Q: The target is iron-regulated protein A from Vibrio, with this sequence: MSNLKENLVAMQALYLADGSGLDFILRDKGQEALADDIAQQFEDTLETWPQESSLFDMLQTKAGYRTALAQFNKLEQLKYLIGEEAAIKLGVVIGFNATDGD

The starting binder is a nanobody, numbered straight along its chain: DVQLVESGGGLVQPGGSLRLSCAASESILNIPLIAWYRQGPGEQRELVAVIFNNGLILYADSVKGRFTISRDNAKNMVYLLMSNLRPEDTAVYYCNRGLEEPWGQGTQVTVSS

The two are predicted to dock like this:
């Protein structure tokens, strides 16, 4: 679990990048609400990070299983916000090549 | 509710191979994980392998390098390929969505010379 947490912290730092990351790009394109949602999702996911060192060990009990699933769902929400919503909003802005009419 | 049905067990000699199947009654695309468990005679049920819907795979140390879990989303199937089987792998094997009742009937794997 700790390596995955370190990766998530690094992703949060890149998202913010002292005002030059994806957070800034989204806000510059008028997507402040989405930028806030992504920032909040990073913080919520990190705040609830499990203390166990091994995901496999967590999955030995129902309580560990519930914790792992809750964390998985928070990661899936983060993936959705960045991989679906942000990509669409930035693609719409970049797609001023308005020849496609989608 | 998704029903999971185990099959593919049997009697095999040490060093042999078996492939277990876990057939789902509905799409497995939205099930976060499916896992194989096993329960030997007089033992507690133990986790063997897990596959998440994002492709993450976990194995018990006792089966790493010998067992391979996989999924076929189009067929709603999860498989456990067991190679280089040992007598201590003898158990009833179950697939489940993460310790959720009810358990299936399981499939018996017996490794004996």
């Amino acid at each position: 679990m700790s390596n995955l947490k370190e990766n998530l912290v690094a992703m949060q730092a890149l998202y913010l990048a002292d005002g030059s990351g994806l957070d800034f790009i989204l806000r510059d394109k008028g997507q402040e609400a989405l930028a806030d949602d992504i920032a909040q999702q990073f913080e919520d996911t990190l705040e609830t990070w499990p203390q166990e060192s091994s995901l496999f060990d967590m999955l030995q009990t129902k309580a560990g299983y519930r914790t792992a699933l809750a964390q998985f769902n928070k990661l899936e929400q983060l993936k959705y916000l960045i991989g679906e919503e942000a990509a669409i909003k930035l693609g719409v802005v970049i797609g001023f090549n308005a020849t496609d009419g989608d | 509710d998704v029903q999971l049905v185990e099959s593919g067990g049997g009697l095999v000699q040490p060093g042999g191979s078996l492939r277990l199947s876990c057939a789902a009654s509905e799409s497995i695309l939205n099930i976060p994980l499916i896992a194989w468990y096993r329960q030997g005679p007089g033992e507690q049920r133990e986790l063997v392998a897990v596959i998440f819907n994002n492709g993450l795979i976990l194995y018990a140390d006792s089966v790493k390098g010998r067992f391979t879990i996989s999924r076929d989303n189009a067929k709603n199937m999860v498989y456990l390929l067991m190679s280089n089987l040992r007598p201590e792998d003898t158990a009833v094997y179950y697939c489940n969505r993460g310790l959720e009742e009810p358990w299936g009937q399981g499939t018996q794997v017996t490794v004996s010379s």

A: The structures and the effect of every sequence change are inferred from computer predictions, not measured.

Q: The first round makes two replacements in the binder, L56M and G98F. How is binding affected?

A: Negatively, the prediction says. In the starting design, Leu56 in the CDR2 loop only grazes the target's Leu55, and Gly98 in CDR3 just reaches the target's Tyr65. With methionine and phenylalanine in their places, the binder cannot be placed on the target with confidence, so there are no new contacts to read. This round alone cannot show which replacement is responsible. The starting design remains the current lead.

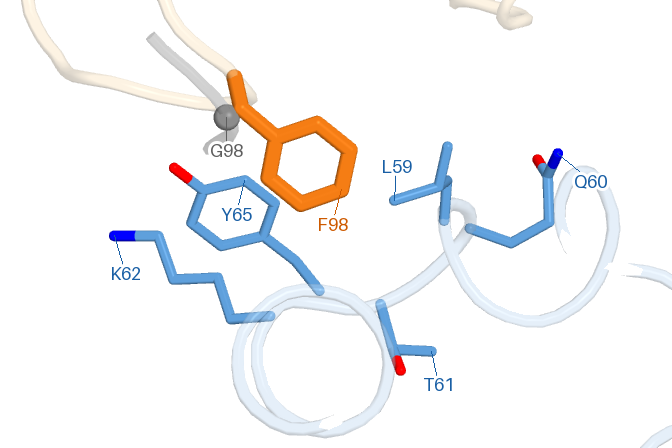
The G98F replacement, with the old side chain in gray, the new one in orange, and target residues Leu59, Gln60, Thr61, Lys62 and Tyr65 in blue. The close-ups each come from a single predicted structure, whose polar contacts are dashed; the discussion ignores those that don't recur across predictions.

Q: Characterise the effect of I57K on binding to the target.

A: Neutral: predicted binding is essentially unaltered. The binder's Ile57, in CDR2, has no consistent contact with the target, and neither does the lysine. That probably explains why exchanging a hydrophobic side chain for a charged one matters so little. The replacement is not kept.

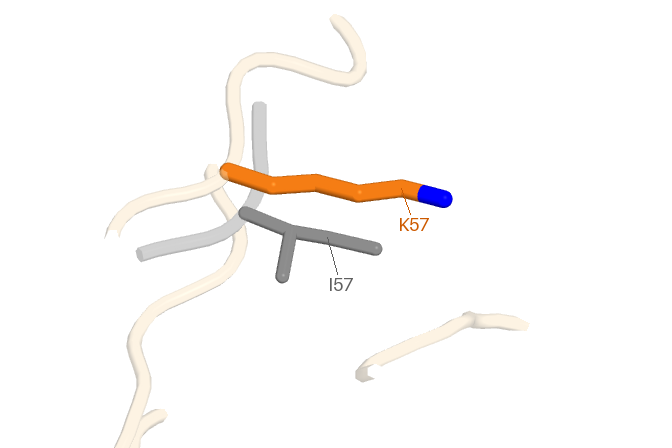
The I57K replacement, with no target residue near enough to be drawn.

Q: Can you tell me whether V50Y makes this a weaker or a stronger binder?

A: A weaker one, as modelled. The binder's Val50, in CDR2, rests against the target's Leu59, a simple pairing of hydrophobic side chains. With tyrosine there, no reliable arrangement of the complex emerges. A likely reading is that a large ring does not fit the space that valine fills. Val50 stays.

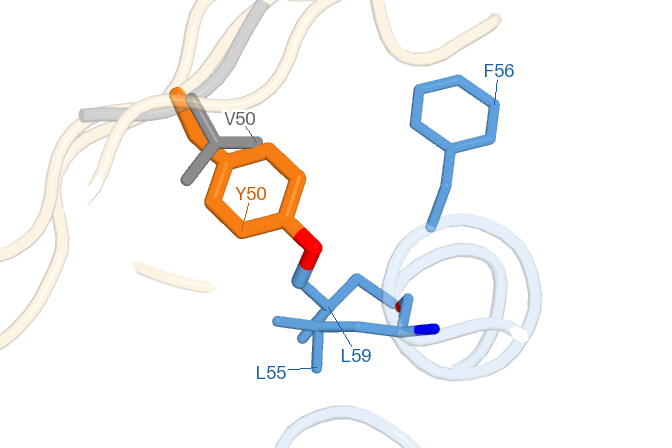
The V50Y replacement, with target residues Leu55, Phe56 and Leu59.

Q: How would G98F on its own change the interaction?

A: It is predicted to weaken it. The binder's Gly98 makes only glancing contact with the target's Tyr65, yet phenylalanine here is enough to leave the binding mode uncertain, without L56M. Glycine takes up little room and allows backbone shapes that other residues resist, and either property could matter in CDR3. The current lead is unchanged.

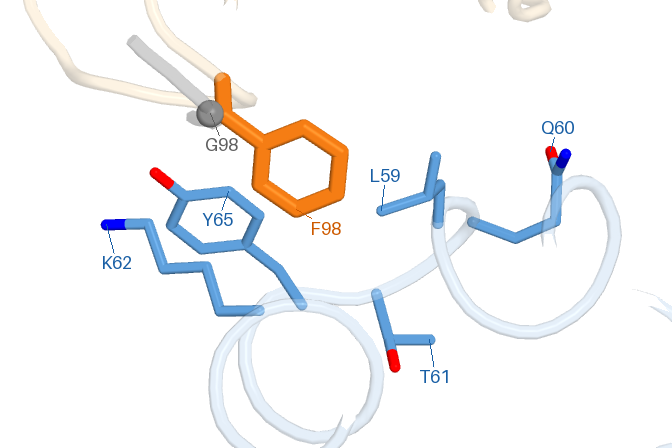
The G98F replacement, with target residues Leu59, Gln60, Thr61, Lys62 and Tyr65.

Q: How is binding affected by V50I?

A: Negatively, according to the prediction. Isoleucine is just one carbon larger than valine, but where the binder's Val50 sits against the target's Leu59, the variant gives no dependable complex. Since both tyrosine and isoleucine do worse, this position seems to have little room to spare, even for a similar hydrophobic group. Valine is retained.

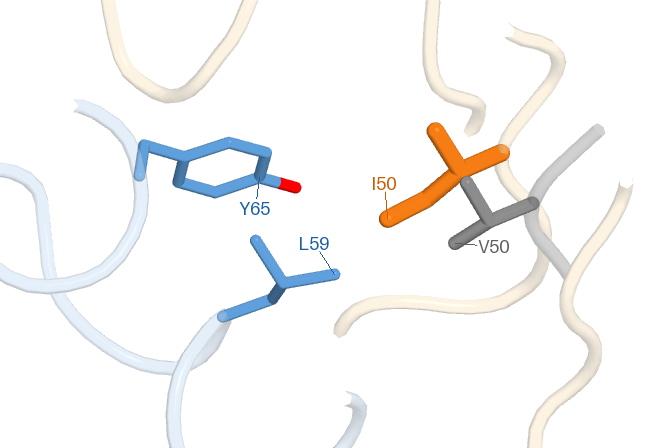
The V50I replacement, with target residues Leu59 and Tyr65.

Q: Characterise the effect of N53R and Y59R together.

A: Favourable: predicted binding improves. Both positions are in the binder's CDR2. Asn53 lies against the target's Phe72, and Arg53 keeps that contact while adding a salt bridge to the target's Glu76. Arginine suits such a spot because its long stem can lie along a ring while its positive tip reaches an acid. At binder position 59, tyrosine and arginine alike only brush the target's Phe56. The salt bridge is a plausible source of the gain, but the replacements come together, so neither can take the credit. Both enter the current lead.

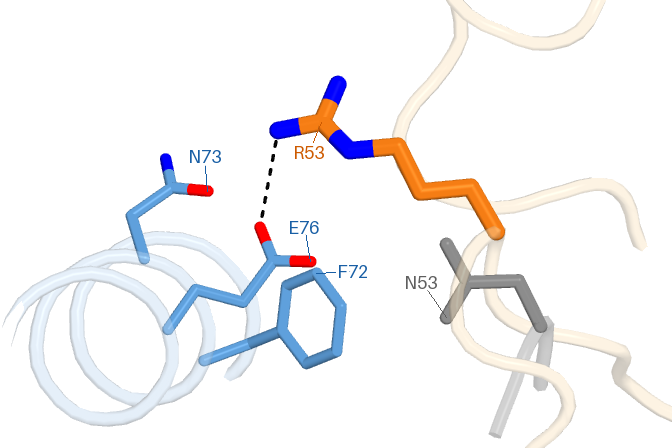
The N53R replacement, with target residues Phe72, Asn73 and Glu76.

Q: Does adding N54M make the binder weaker or stronger?

A: Stronger, in the prediction. The binder's Asn54, in CDR2, contacts the target's Phe72, whereas Met54 reaches the target's Leu75 and Glu76. A longer, flexible, nonpolar side chain probably covers this helical surface better than a short amide does.

Other contacts shift too. The binder's Leu56 now meets the target's Phe72, and its Glu100 forms a salt bridge with the target's Lys62. Meanwhile its Leu47 and Arg53 lose their packing against the target's Leu59 and Phe72, respectively. N54M is carried forward.

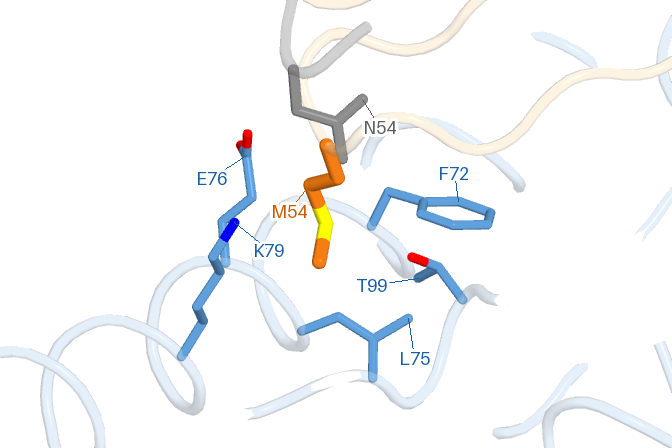
The N54M replacement, with target residues Phe72, Leu75, Glu76, Lys79 and Thr99.

Q: How would I57K change the interaction in this new setting?

A: It likely wouldn't, going by the prediction. The binder's Ile57 now skims the target's loop residues Gly101 and Asp102, and Lys57 skims only Asp102. Despite their opposite charges, the lysine and aspartate form no salt bridge. The bridge between binder Glu100 and target Lys62 disappears at no evident cost, which suggests that it contributes little. The current lead keeps Ile57.

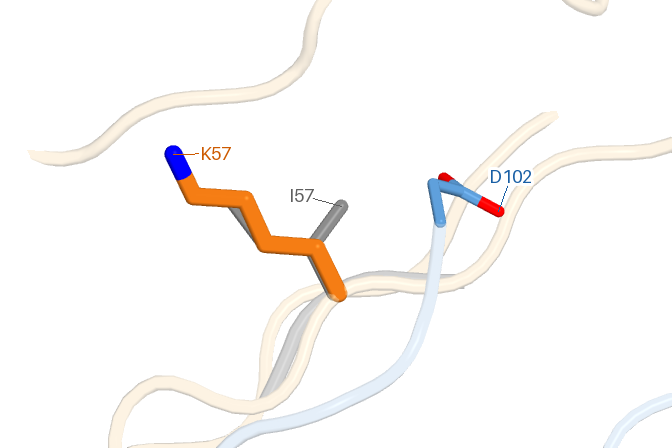
The I57K replacement, with target residue Asp102.

Q: How is binding affected by G98K?

A: Negatively, as computed. Like glycine, the binder's Lys98 has only marginal contact with the target's Tyr65, and the binder's Met54 even gains a contact with the target's Phe72. The contacts therefore don't explain the decline. With both an aromatic and a charged replacement doing worse, CDR3 may depend on glycine's small size or backbone freedom. Gly98 stays.

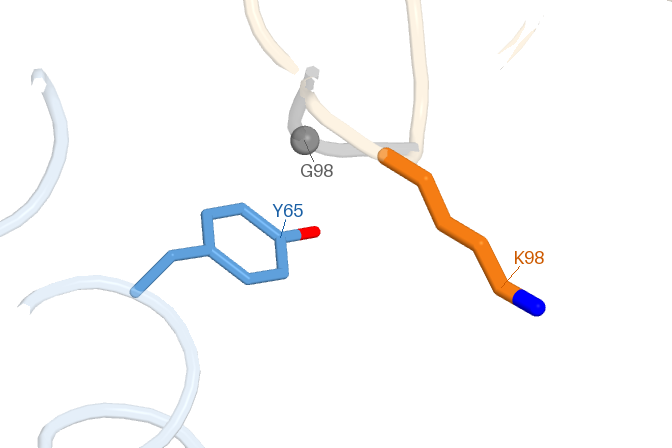
The G98K replacement, with target residue Tyr65.

Q: Characterise the effect of L56Y.

A: Favourable: binding is expected to improve. The binder's Leu56 lies against the target's Phe72 and Thr99. Tyr56 keeps both, extends to the target's Leu4, Leu55, Ala98 and Gly101, and makes a hydrogen bond to the backbone of that glycine. Tyrosine offers a broad ring and a polar tip, which seems to suit a site where hydrophobic helix residues meet a loop with exposed backbone.

Nearby, the binder's Met54 gains contact with the target's Phe72 and Lys79, including a backbone hydrogen bond to the lysine. Binder Phe52 loses contact with target Leu59, and binder Glu100 loses its salt bridge to target Lys62. This design becomes the current lead.

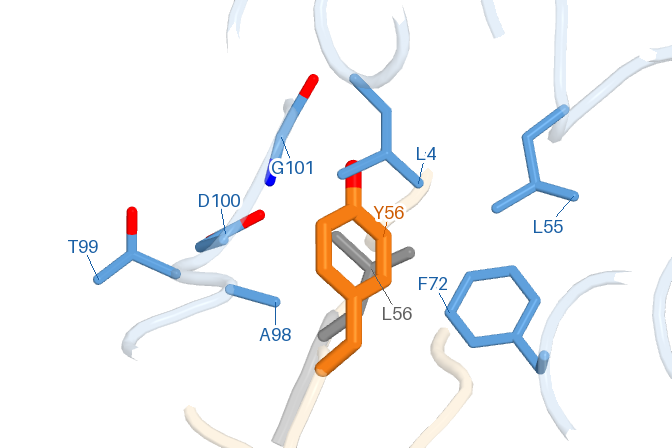
The L56Y replacement, with target residues Leu4, Leu55, Phe72 and Ala98 through Gly101.

Q: With Tyr56 in place, does I57K give a weaker or a stronger binder?

A: Neither, just a roughly equivalent one in the prediction. The binder's Ile57 now rests on the target's Asp100, and its backbone hydrogen bonds to the backbone of the target's Gly101. Lys57 has only faint contact with Gly101 and Asp102, and the binder's Tyr56 loses its hydrogen bond to Gly101. These losses hardly register, so the tyrosine's value may lie more in its packing than in that bond. Lysine again brings no advantage and is left out.

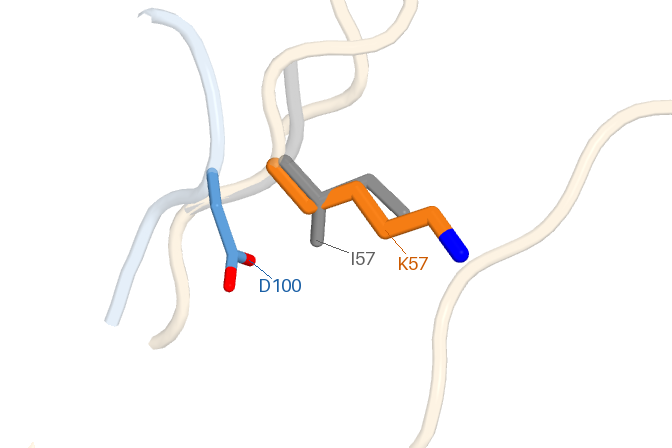
The I57K replacement, with target residue Asp100.

Q: How would Y56N combined with R59Y change the interaction?

A: It would weaken it greatly, the prediction indicates. The broad contacts of the binder's Tyr56 shrink to a light touch between Asn56 and the target's Phe72. In the current lead, the binder's Arg59 forms salt bridges with the target's Asp100 and Asp102, and also has packing and a backbone hydrogen bond with Asp102. Tyr59 gives all that up and merely grazes the target's Phe56. The binder's Met54 also loses its hold on the target's Phe72 and Lys79.

Both aromatic packing and charge pairing vanish, and this round cannot divide the cost between them. Neither replacement is kept.

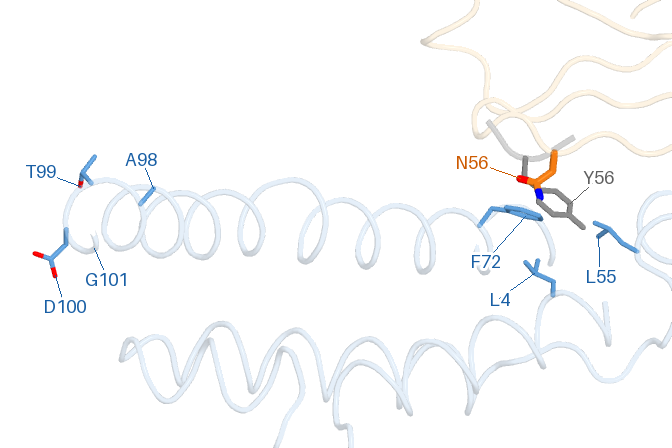
The Y56N replacement, with target residues Leu4, Leu55, Phe72 and Ala98 through Gly101.

Q: How is binding affected by M54N, which restores the starting residue?

A: Negatively, and by a large predicted margin. The binder's Met54 touches the target's Phe72, Leu75, Glu76, Lys79 and Phe96, with a backbone hydrogen bond to Lys79. Asn54 retains only Phe72. The binder's Pro32 and Arg53 gain contact with that same ring, but its Tyr56 comes away from the target's Leu4, Leu55 and Phe72. This suggests that methionine both supplies its own contacts and helps seat the tyrosine. Met54 stays.

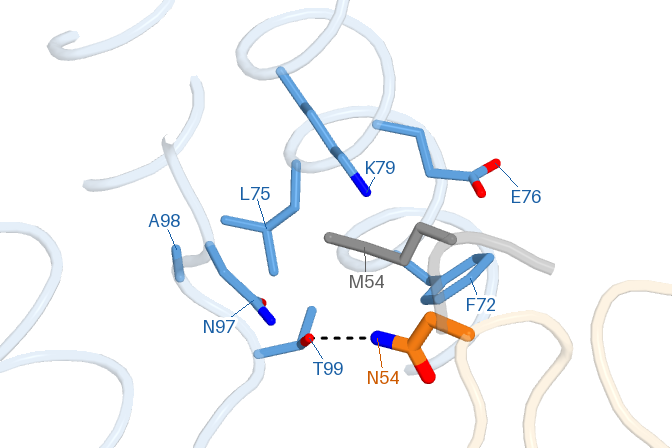
The M54N replacement, with target residues including Phe72, Leu75, Glu76 and Lys79.

Q: Characterise the effect of Y56R.

A: Unfavourable: predicted binding suffers badly. The binder's Tyr56 spans the target's Leu4, Leu55 and Phe72 and the loop around Thr99, while the arginine variant finds no convincing position on the target. Arginine is large too, so size alone appears insufficient. Its charge is probably poorly accommodated among those hydrophobic residues. The current lead keeps Tyr56.

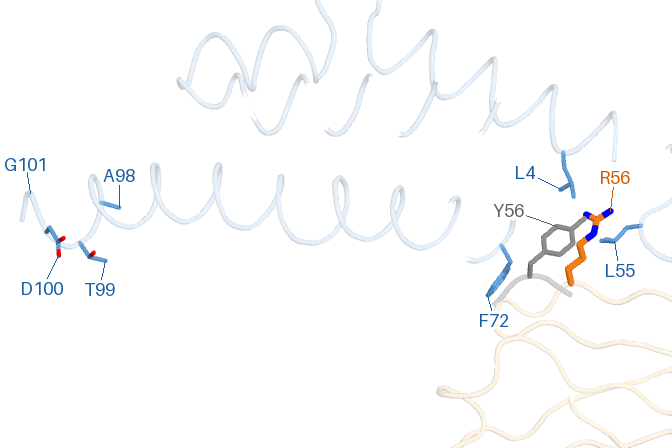
The Y56R replacement, with target residues Leu4, Leu55, Phe72 and Ala98 through Gly101.

Q: Can you tell me whether L99N makes the binder weaker or stronger?

A: Much weaker, as modelled. The binder's Leu99, in CDR3, leans against the target's Thr61, and with asparagine the placement of the whole binder becomes uncertain. The two side chains are similar in size, so the loss of nonpolar surface may be the cause, although this modest contact does not fully explain so large a drop. Leu99 is retained.

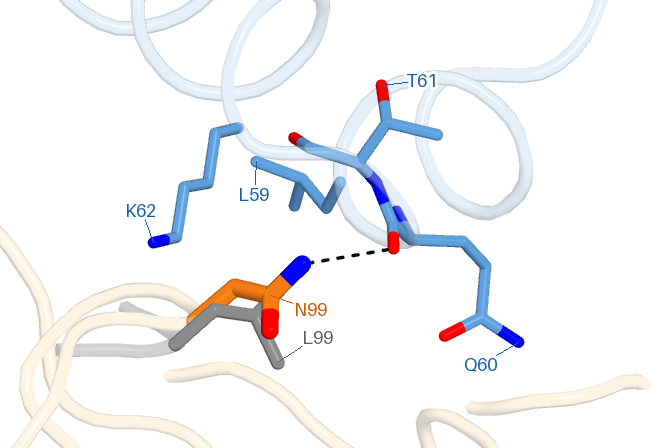
The L99N replacement, with target residues Leu59, Gln60, Thr61 and Lys62.

Q: How would P32G change the interaction?

A: It is predicted to strengthen it. Binder position 32, in CDR1, only just reaches the target's Leu69, whether as proline or glycine. The differences appear elsewhere: the binder's Phe52 gains contact with the target's Ala68, and its Met54 loses packing against the target's Lys79. Removing proline's rigid ring may let the loops settle more comfortably, but the contacts do not establish that. P32G joins the current lead.

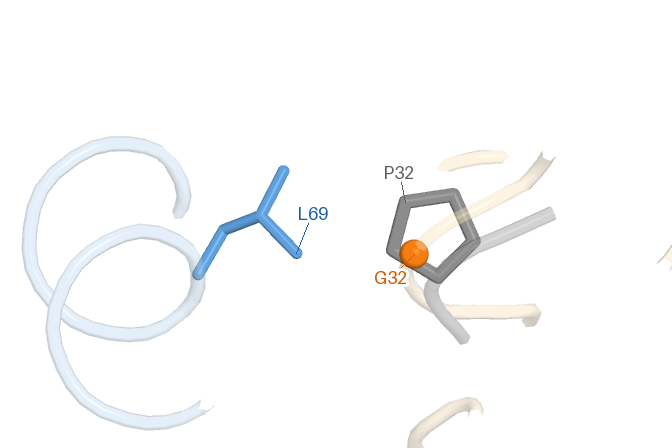
The P32G replacement, with target residue Leu69.

Q: Which design comes out best overall?

A: The one carrying P32G, N53R, N54M, L56Y and Y59R, which is predicted to bind far better than the starting nanobody. Its sequence is: DVQLVESGGGLVQPGGSLRLSCAASESILNIGLIAWYRQGPGEQRELVAVIFRMGYILRADSVKGRFTISRDNAKNMVYLLMSNLRPEDTAVYYCNRGLEEPWGQGTQVTVSS

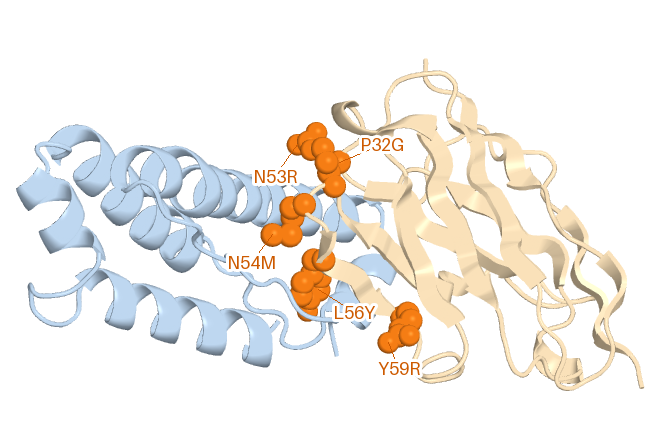
The whole final complex, with the target in pale blue, the binder in pale orange, and the side chains that differ from the start as orange spheres.

Q: What does this target want from a binder?

A: The predictions favour a hydrophobic centre built mainly from CDR2. That means a long nonpolar methionine at binder position 54, against the target's Phe72 and Leu75, and a tyrosine at 56, linking the target's Leu4, Leu55 and Phe72 to its loop from Ala98 to Gly101. The binder's Leu33, Leu47, Phe52 and Leu58 extend this surface, though no round tests them.

Around that centre, the favoured design pairs binder Arg53 with target Glu76 and binder Arg59 with target Asp100, although their separate contributions are unresolved. The predictions also prefer glycine to proline at binder position 32, and favour keeping the compact Val50, the flexible Gly98 and the nonpolar Leu99. Position 57 accepts isoleucine or lysine about equally.

They argue against enlarging the binder's Val50 or Gly98, shortening Met54 to asparagine, trading the ring of Tyr56 for a positive charge, or putting a polar amide in place of Leu99.